# Editing a nanobody against a Kribbella SseB-like protein

The target is a type III secretion system (T3SS) SseB-like protein from Kribbella.

Target sequence: MSEYLVAPMEEPDWVVSAEELAAALRERWPLARVGLGAVEGSSMLLEALIPLQPAPRELGVALSGTGQAVTLEPADLEAAAEFAVWFAGTLLPGRGIHLIEPGSMRSVEIVAGVSADEVRAGLT

Starting nanobody, numbered sequentially rather than by an antibody scheme: QVQLQESGGGLVQPGGSLRLSCAASGSLSGILAMGWYRQTPGNQRELVATIKGDGKIKYADSLKGRFTISRENAENTVYLQMNSLKPEDTAIYYCKYSNIESRGDVAWYWGQGTQVTVSS

All structures and binding outcomes here are computed predictions, not laboratory measurements.

## 1. G30N and S98V

Q: The starting nanobody is the first reference. Its Gly30, in CDR1, grazes target Met105, while Ser98, in CDR3, has no steady partner. What do G30N and S98V do?

A: The variant is expected to be a stronger binder and becomes the reference. Asn30 rests against target Met105, Val98 brushes target Met9, and binder Trp108 gains a hydrogen bond to the Met9 backbone. Covering the methionines may help, though neither edit is isolated.

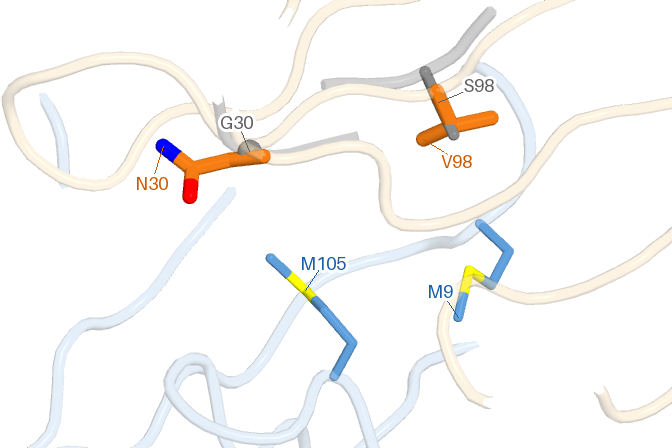
G30N and S98V near target Met9 and Met105, with old side chains gray, new ones orange and target residues blue. These views use one predicted model apiece and draw its polar contacts as dashes; some don't hold up in repeat predictions, and the text doesn't count them.

## 2. L32F, A33L, G104E and D105N

Q: In CDR1, Leu32 contacts target Met9 and Ile100, and Ala33 has no lasting contact. In CDR3, Gly104 skims the target and Asp105 hydrogen-bonds to target Ser64 and Thr66. How do L32F, A33L, G104E and D105N fare together?

A: Binding is far less likely, by the model, so the reference stays. Phe32 adds target Met105 and Ser107, Leu33 reaches Met9 and Glu104 grazes Met44, but Asn105 loses the hydrogen bonds. That loss or the bulky ring could be responsible.

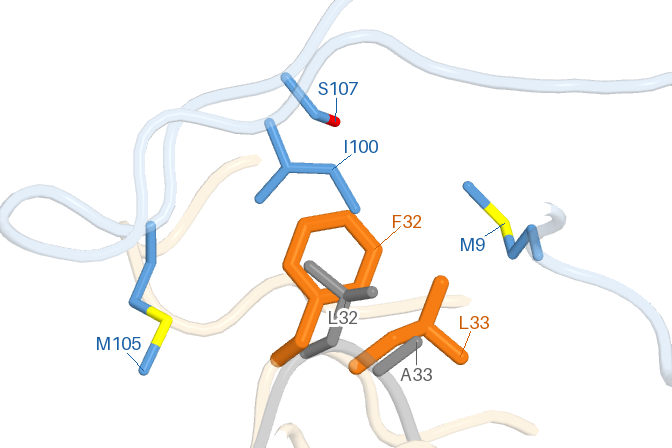
L32F and A33L with target Met9, Ile100, Met105 and Ser107.

## 3. W108Y

Q: Trp108, in CDR3, lies along the target loop from Pro8 to Pro12 and hydrogen-bonds to the Met9 backbone. What follows from W108Y?

A: Predicted binding is about the same, and the edit is not kept. Tyr108 covers target Met9 through Pro12 and bonds to the Pro8 backbone instead. Either aromatic hydrogen-bond donor seems to suit this loop.

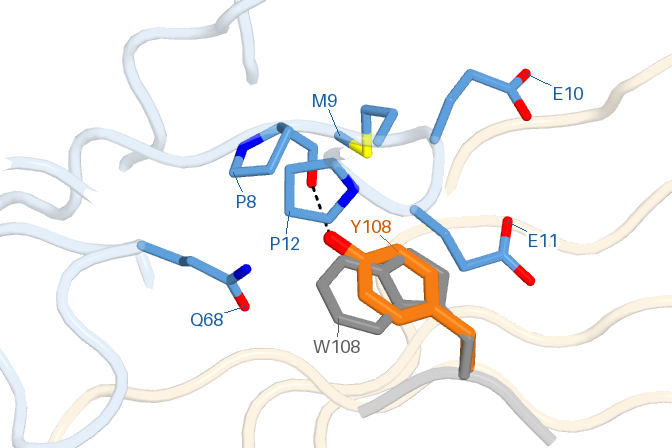
W108Y beside target Pro8 through Pro12.

## 4. A33L, G53A, V106L and W108Y

Q: Binder Ala33 has no steady partner, Gly53 in CDR2 grazes target Met105, Val106 in CDR3 brushes target Leu5, Ala7 and Pro8, and Trp108 lines the Pro8 loop. What happens with A33L, G53A, V106L and W108Y?

A: By the model, this variant is more likely to bind, and all four edits enter the reference. Leu33 meets target Met9, Ala53 meets target Met105, and Leu106 sits against target Ala7 and Ile100. Tyr108 again bonds to the Pro8 backbone, and binder Asp54 gains a bond to the target Ser107 backbone. Larger nonpolar side chains probably fit this hydrophobic surface better, but no single edit can take the credit.

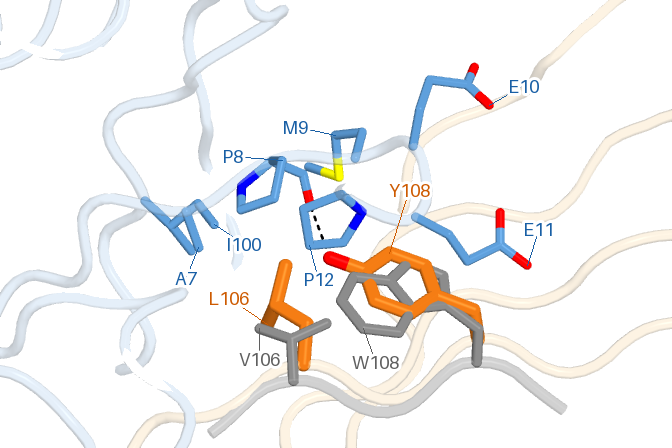
W108Y and V106L with target Ala7 through Pro12 and Ile100.

## 5. G104P

Q: Binder Gly104 makes only glancing contact with target Leu5, Ala69 and Thr71. What does G104P do?

A: A stronger binder is expected, and this variant becomes the reference. Pro104 nestles against target strand residues Ser64, Ala69, Val70 and Thr71. Binder Lys58 and Arg103 gain salt bridges to target Glu109 and Glu3, respectively. The compact ring plausibly fills a shallow site while stiffening CDR3.

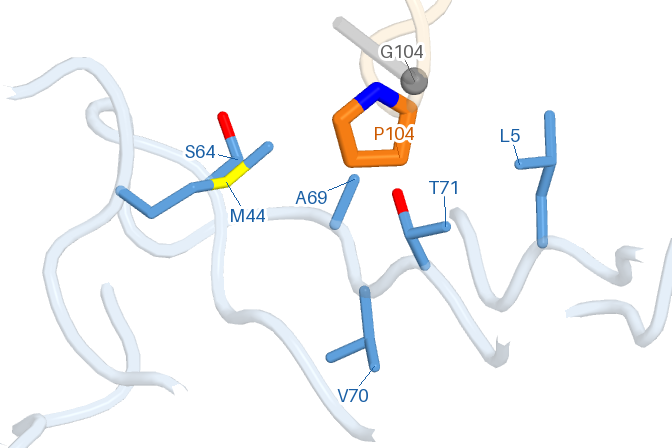
G104P with target Ser64, Ala69, Val70 and Thr71.

## 6. D105L and L106F

Q: Binder Asp105 hydrogen-bonds to target Ser64 and Thr66, and Leu106 contacts target Ala7 and Ile100. What comes of D105L with L106F?

A: The variant is expected to be a much weaker binder and is dropped. Phe106 adds target Leu5, but Leu105 merely grazes Thr66, and binder Ile100 leaves target Leu5 and Pro102. The lost hydrogen bonds probably hurt, and the ring may also displace CDR3.

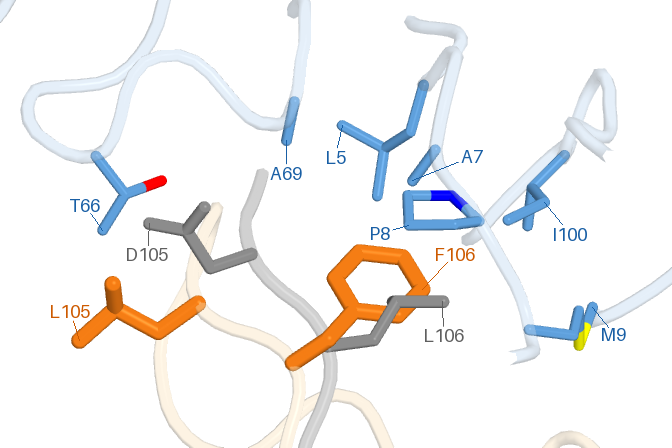
L106F and D105L with target Leu5, Ala7, Thr66 and Ile100.

## 7. P104Y

Q: Binder Pro104 rests on target Ser64, Ala69, Val70 and Thr71. How does P104Y compare?

A: The model makes it less likely to bind, so proline stays. Tyr104 keeps target Thr71 and reaches Met44 but gives up the rest. Binder Arg103 gains polar contacts with target Thr71 and Glu73, which apparently cannot replace proline's fit or rigidity.

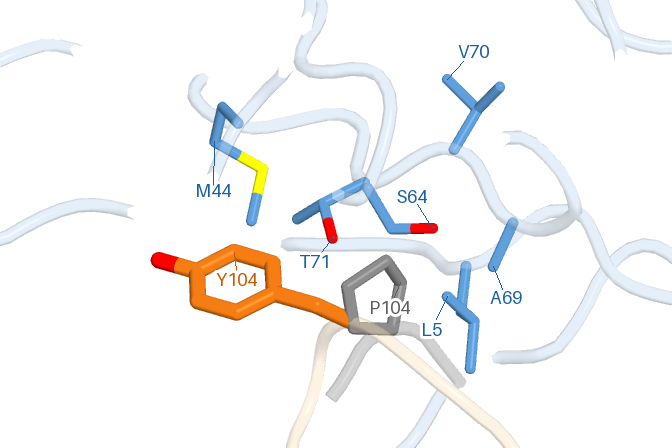
P104Y with target Met44, Ser64, Ala69, Val70 and Thr71.

## 8. L33I, K52R, A53V and P104K

Q: Binder Leu33 contacts target Met9, Lys52 in CDR2 hydrogen-bonds to target His98 and Ser107, Ala53 brushes target Met105, and Pro104 occupies its strand site. What do L33I, K52R, A53V and P104K yield?

A: A far weaker binder is predicted, and none is kept. Ile33 and Val53 behave like their predecessors, but Arg52 loses the hydrogen bonds and Lys104 trades the strand site for target Met44. These last two edits are the likelier causes.

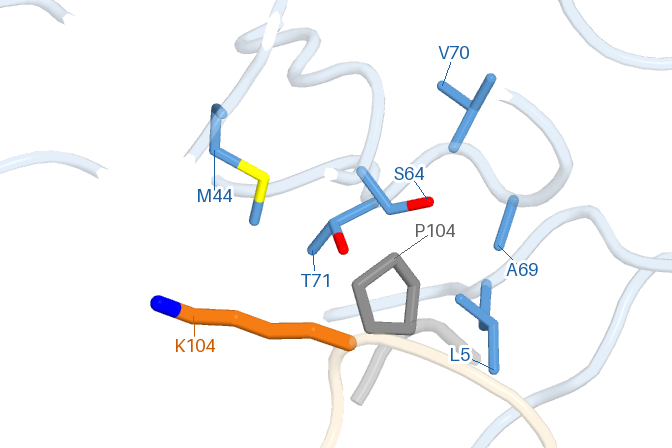
P104K with target Met44, Ser64, Ala69, Val70 and Thr71.

## 9. L32F

Q: Binder Leu32 sits among target Met9, Ile100 and Met105. What does L32F do alone?

A: It leaves the nanobody far less likely to bind, by the model, and leucine stays. Phe32 has the same partners, but binder Asp54 loses its bond to target Ser107, and Pro104 slips off target Val70 and Thr71. The ring may be too bulky, shifting the rest of the interface.

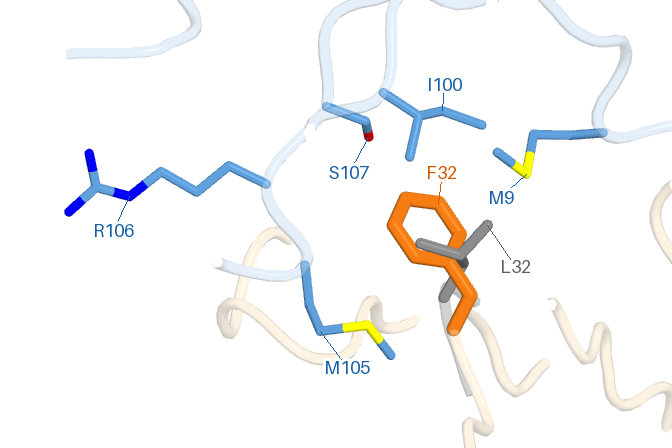
L32F with target Met9, Ile100, Met105 and Ser107.

## 10. D105E

Q: Binder Asp105 hydrogen-bonds to target Ser64 and Thr66. What is the effect of D105E?

A: Expected binding is essentially unchanged, and the reference keeps aspartate. Glu105 makes the same contacts, suggesting that these hydroxyl-bearing residues accept a carboxylate at either length.

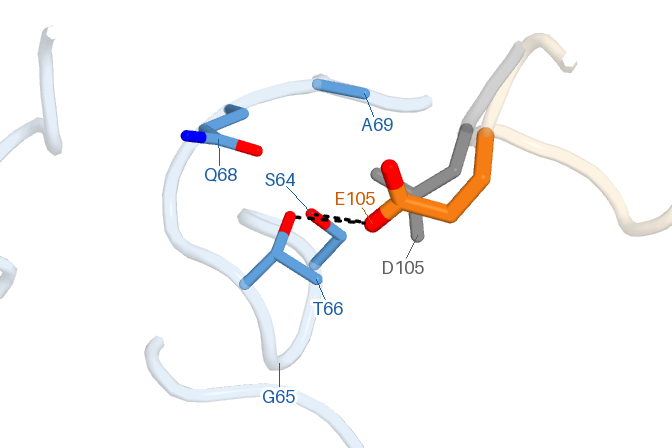
D105E beside target Ser64 and Thr66.

## 11. D105K

Q: Starting from the same bonds between binder Asp105 and target Ser64 and Thr66, what does D105K do?

A: This variant is expected to be a weaker binder and is set aside. Lys105 finds no steady partner, while neighboring Pro104 and Leu106 lose target Thr71 and Ile100, respectively. Lysine's charged amine cannot accept hydrogen bonds, which likely explains the difference from glutamate.

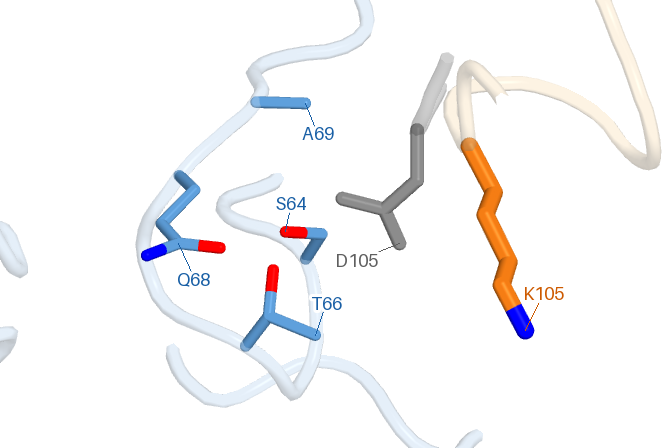
D105K with target Ser64, Thr66, Gln68 and Ala69.

## 12. N30Y, I31V, L32H and D54T

Q: Binder Asn30 and Ile31 skim target Met105, and Leu32 contacts target Met9, Ile100 and Met105. Binder Asp54 leans on target Arg106 and bonds to the Ser107 backbone. How do N30Y, I31V, L32H and D54T fare?

A: By the model, binding becomes much less likely, and the reference stands. Tyr30 and Val31 remain peripheral. His32 hydrogen-bonds to target Ser107 and the Met105 backbone but leaves target Ile100, while Thr54 lacks aspartate's bond. A polar ring in a nonpolar site may contribute, though it is not tested alone.

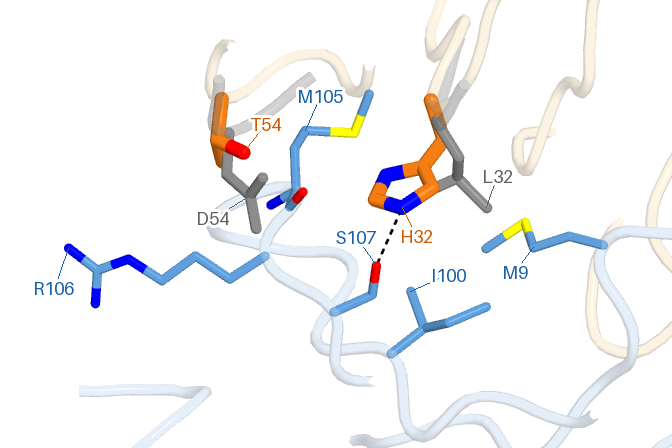
L32H and D54T with target Met9, Ile100, Met105, Arg106 and Ser107.

## 13. P104A and Y108I

Q: Binder Pro104 covers the target strands around Ala69, and Tyr108 spans target Pro8 to Pro12. What results from P104A and Y108I?

A: A much weaker binder is expected, so both are discarded. Ala104 only brushes the target. Ile108 keeps just target Glu10 and Glu11, without the Pro8 hydrogen bond. Both sites lose coverage, and either could account for the decline.

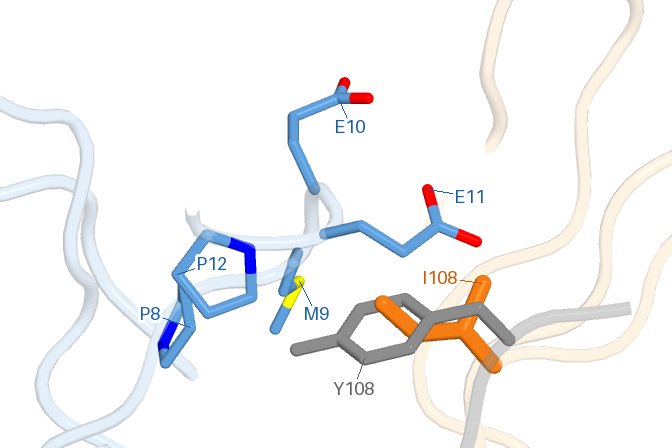
Y108I beside target Pro8 through Pro12.

## 14. I31F and L32Y

Q: Binder Ile31 grazes target Met105, and Leu32 contacts target Met9, Ile100 and Met105. What about I31F with L32Y?

A: The model finds this pair far less likely to bind, and it is not kept. Phe31 stays marginal. Tyr32 hydrogen-bonds to target His98 and Ser107 but leaves Met105, while binder Val98 and Tyr108 lose target Met9. Crowding by a ring at position 32 again seems plausible.

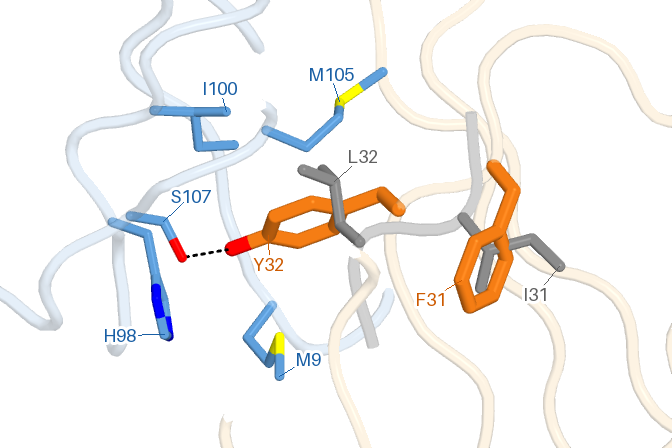
L32Y and I31F with target Met9, His98, Ile100, Met105 and Ser107.

## 15. L32Y and D105N

Q: Binder Leu32 occupies the patch around target Met9, and Asp105 bonds to target Ser64 and Thr66. What happens with L32Y and D105N?

A: Predicted binding is far weaker, leaving the reference in place. Tyr32 bonds to target Ser107, but binder Lys52 and Asp54 lose their bonds to target His98 and Ser107, respectively. Asn105 holds only Ser64. Both the ring's bulk and the missing carboxylate may matter.

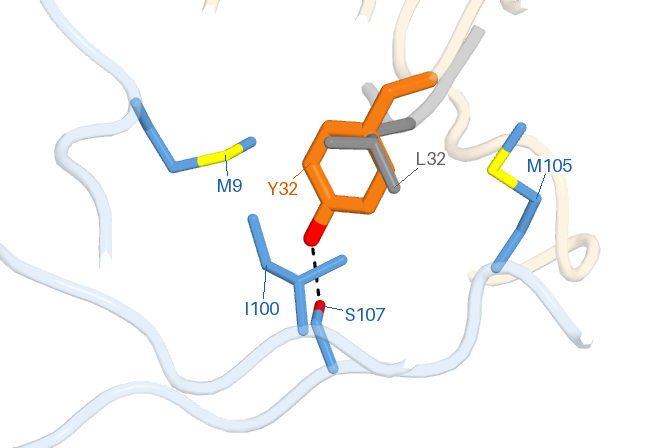
L32Y with target Met9, Ile100, Met105 and Ser107.

## 16. V98I and Y108W

Q: Binder Val98 touches target Met9, and Tyr108 lines that loop, bonding to the Pro8 backbone. How do V98I and Y108W compare?

A: The variant is less likely to bind, by the model, and is dropped. Ile98 keeps Met9, but Trp108 loses both Met9 and the Pro8 bond, and binder Tyr37 releases target Glu10. Tryptophan and tyrosine were comparable in variant 3, so the cause may be Ile98 or a poorer fit for tryptophan in this reference.

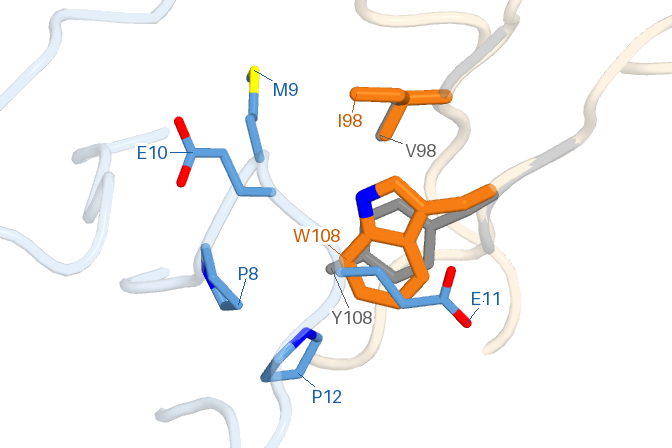
Y108W and V98I beside target Pro8 through Pro12.

## 17. L32V

Q: Binder Leu32 touches target Met9, Ile100 and Met105. What does L32V do?

A: The model rates it about as likely to bind, and leucine remains. Val32 keeps the methionines but no longer reaches target Ile100. This site seems to tolerate a smaller aliphatic side chain much better than a ring.

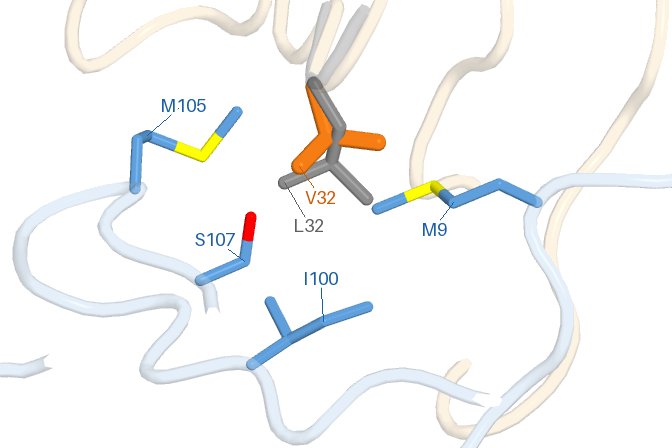
L32V with target Met9, Ile100 and Met105.

## 18. L32I, K52R, D54F and K58V

Q: Binder Leu32 fills the patch around target Met9. In CDR2, Lys52 bonds to target His98 and Ser107, Asp54 bonds to the Ser107 backbone, and Lys58 pairs with target Glu109. What do L32I, K52R, D54F and K58V yield?

A: The result is expected to be a far weaker binder and is not kept. Ile32 retains leucine's partners, and Arg52 bonds to Ser107 but not His98. Phe54 lies on target Ser104 through Arg106 without a hydrogen bond, and Val58 loses the salt bridge. Eroding CDR2's polar contacts is the likeliest explanation.

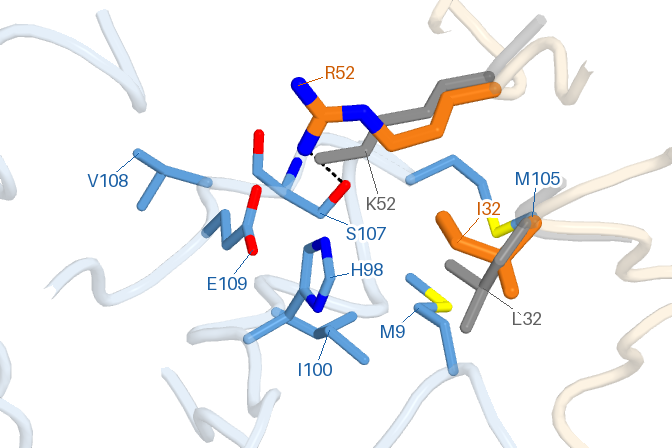
K52R and L32I with target Met9, His98, Ile100, Met105 and Ser107.

## What the predictions favor

The best design overall is variant 5, carrying G30N, A33L, G53A, S98V, G104P, V106L and W108Y. It is expected to be a far stronger binder than the start, and its interface is modelled with confidence.

Final sequence: QVQLQESGGGLVQPGGSLRLSCAASGSLSNILLMGWYRQTPGNQRELVATIKADGKIKYADSLKGRFTISRENAENTVYLQMNSLKPEDTAIYYCKYVNIESRPDLAYYWGQGTQVTVSS

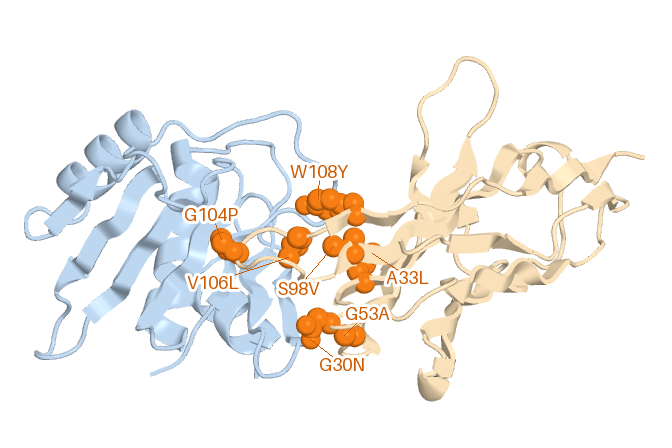
The whole final complex, with the target pale blue, the binder pale orange and side chains that differ from the start as orange spheres.

The predictions favor aliphatic side chains over the target's hydrophobic Ala7, Met9, Ile100 and Met105. The binder supplies leucine or valine at 32, along with Leu33, Val98 and Leu106, though these last three were adopted only alongside other edits. Binder Ile100 extends the cover to target Leu5 and Pro102. Elsewhere in CDR3, the model prefers proline at 104, a carboxylate at 105 for target Ser64 and Thr66, and an aromatic residue at 108, tyrosine in the best design, along target Pro8 to Pro12.

Polar contacts complete the modelled interface. Binder Lys52, Asp54 and Lys58 engage target His98, Ser107 and Glu109, while the unedited Tyr37, Lys96 and Trp110 hold target Glu10 and Glu11.

The predictions argue against rings at binder position 32, replacing Pro104, removing the acid at 105 and, on evidence from combined edits, disturbing CDR2's polar residues or losing the ring at 108. New contacts at one position often fail to make up for those lost elsewhere.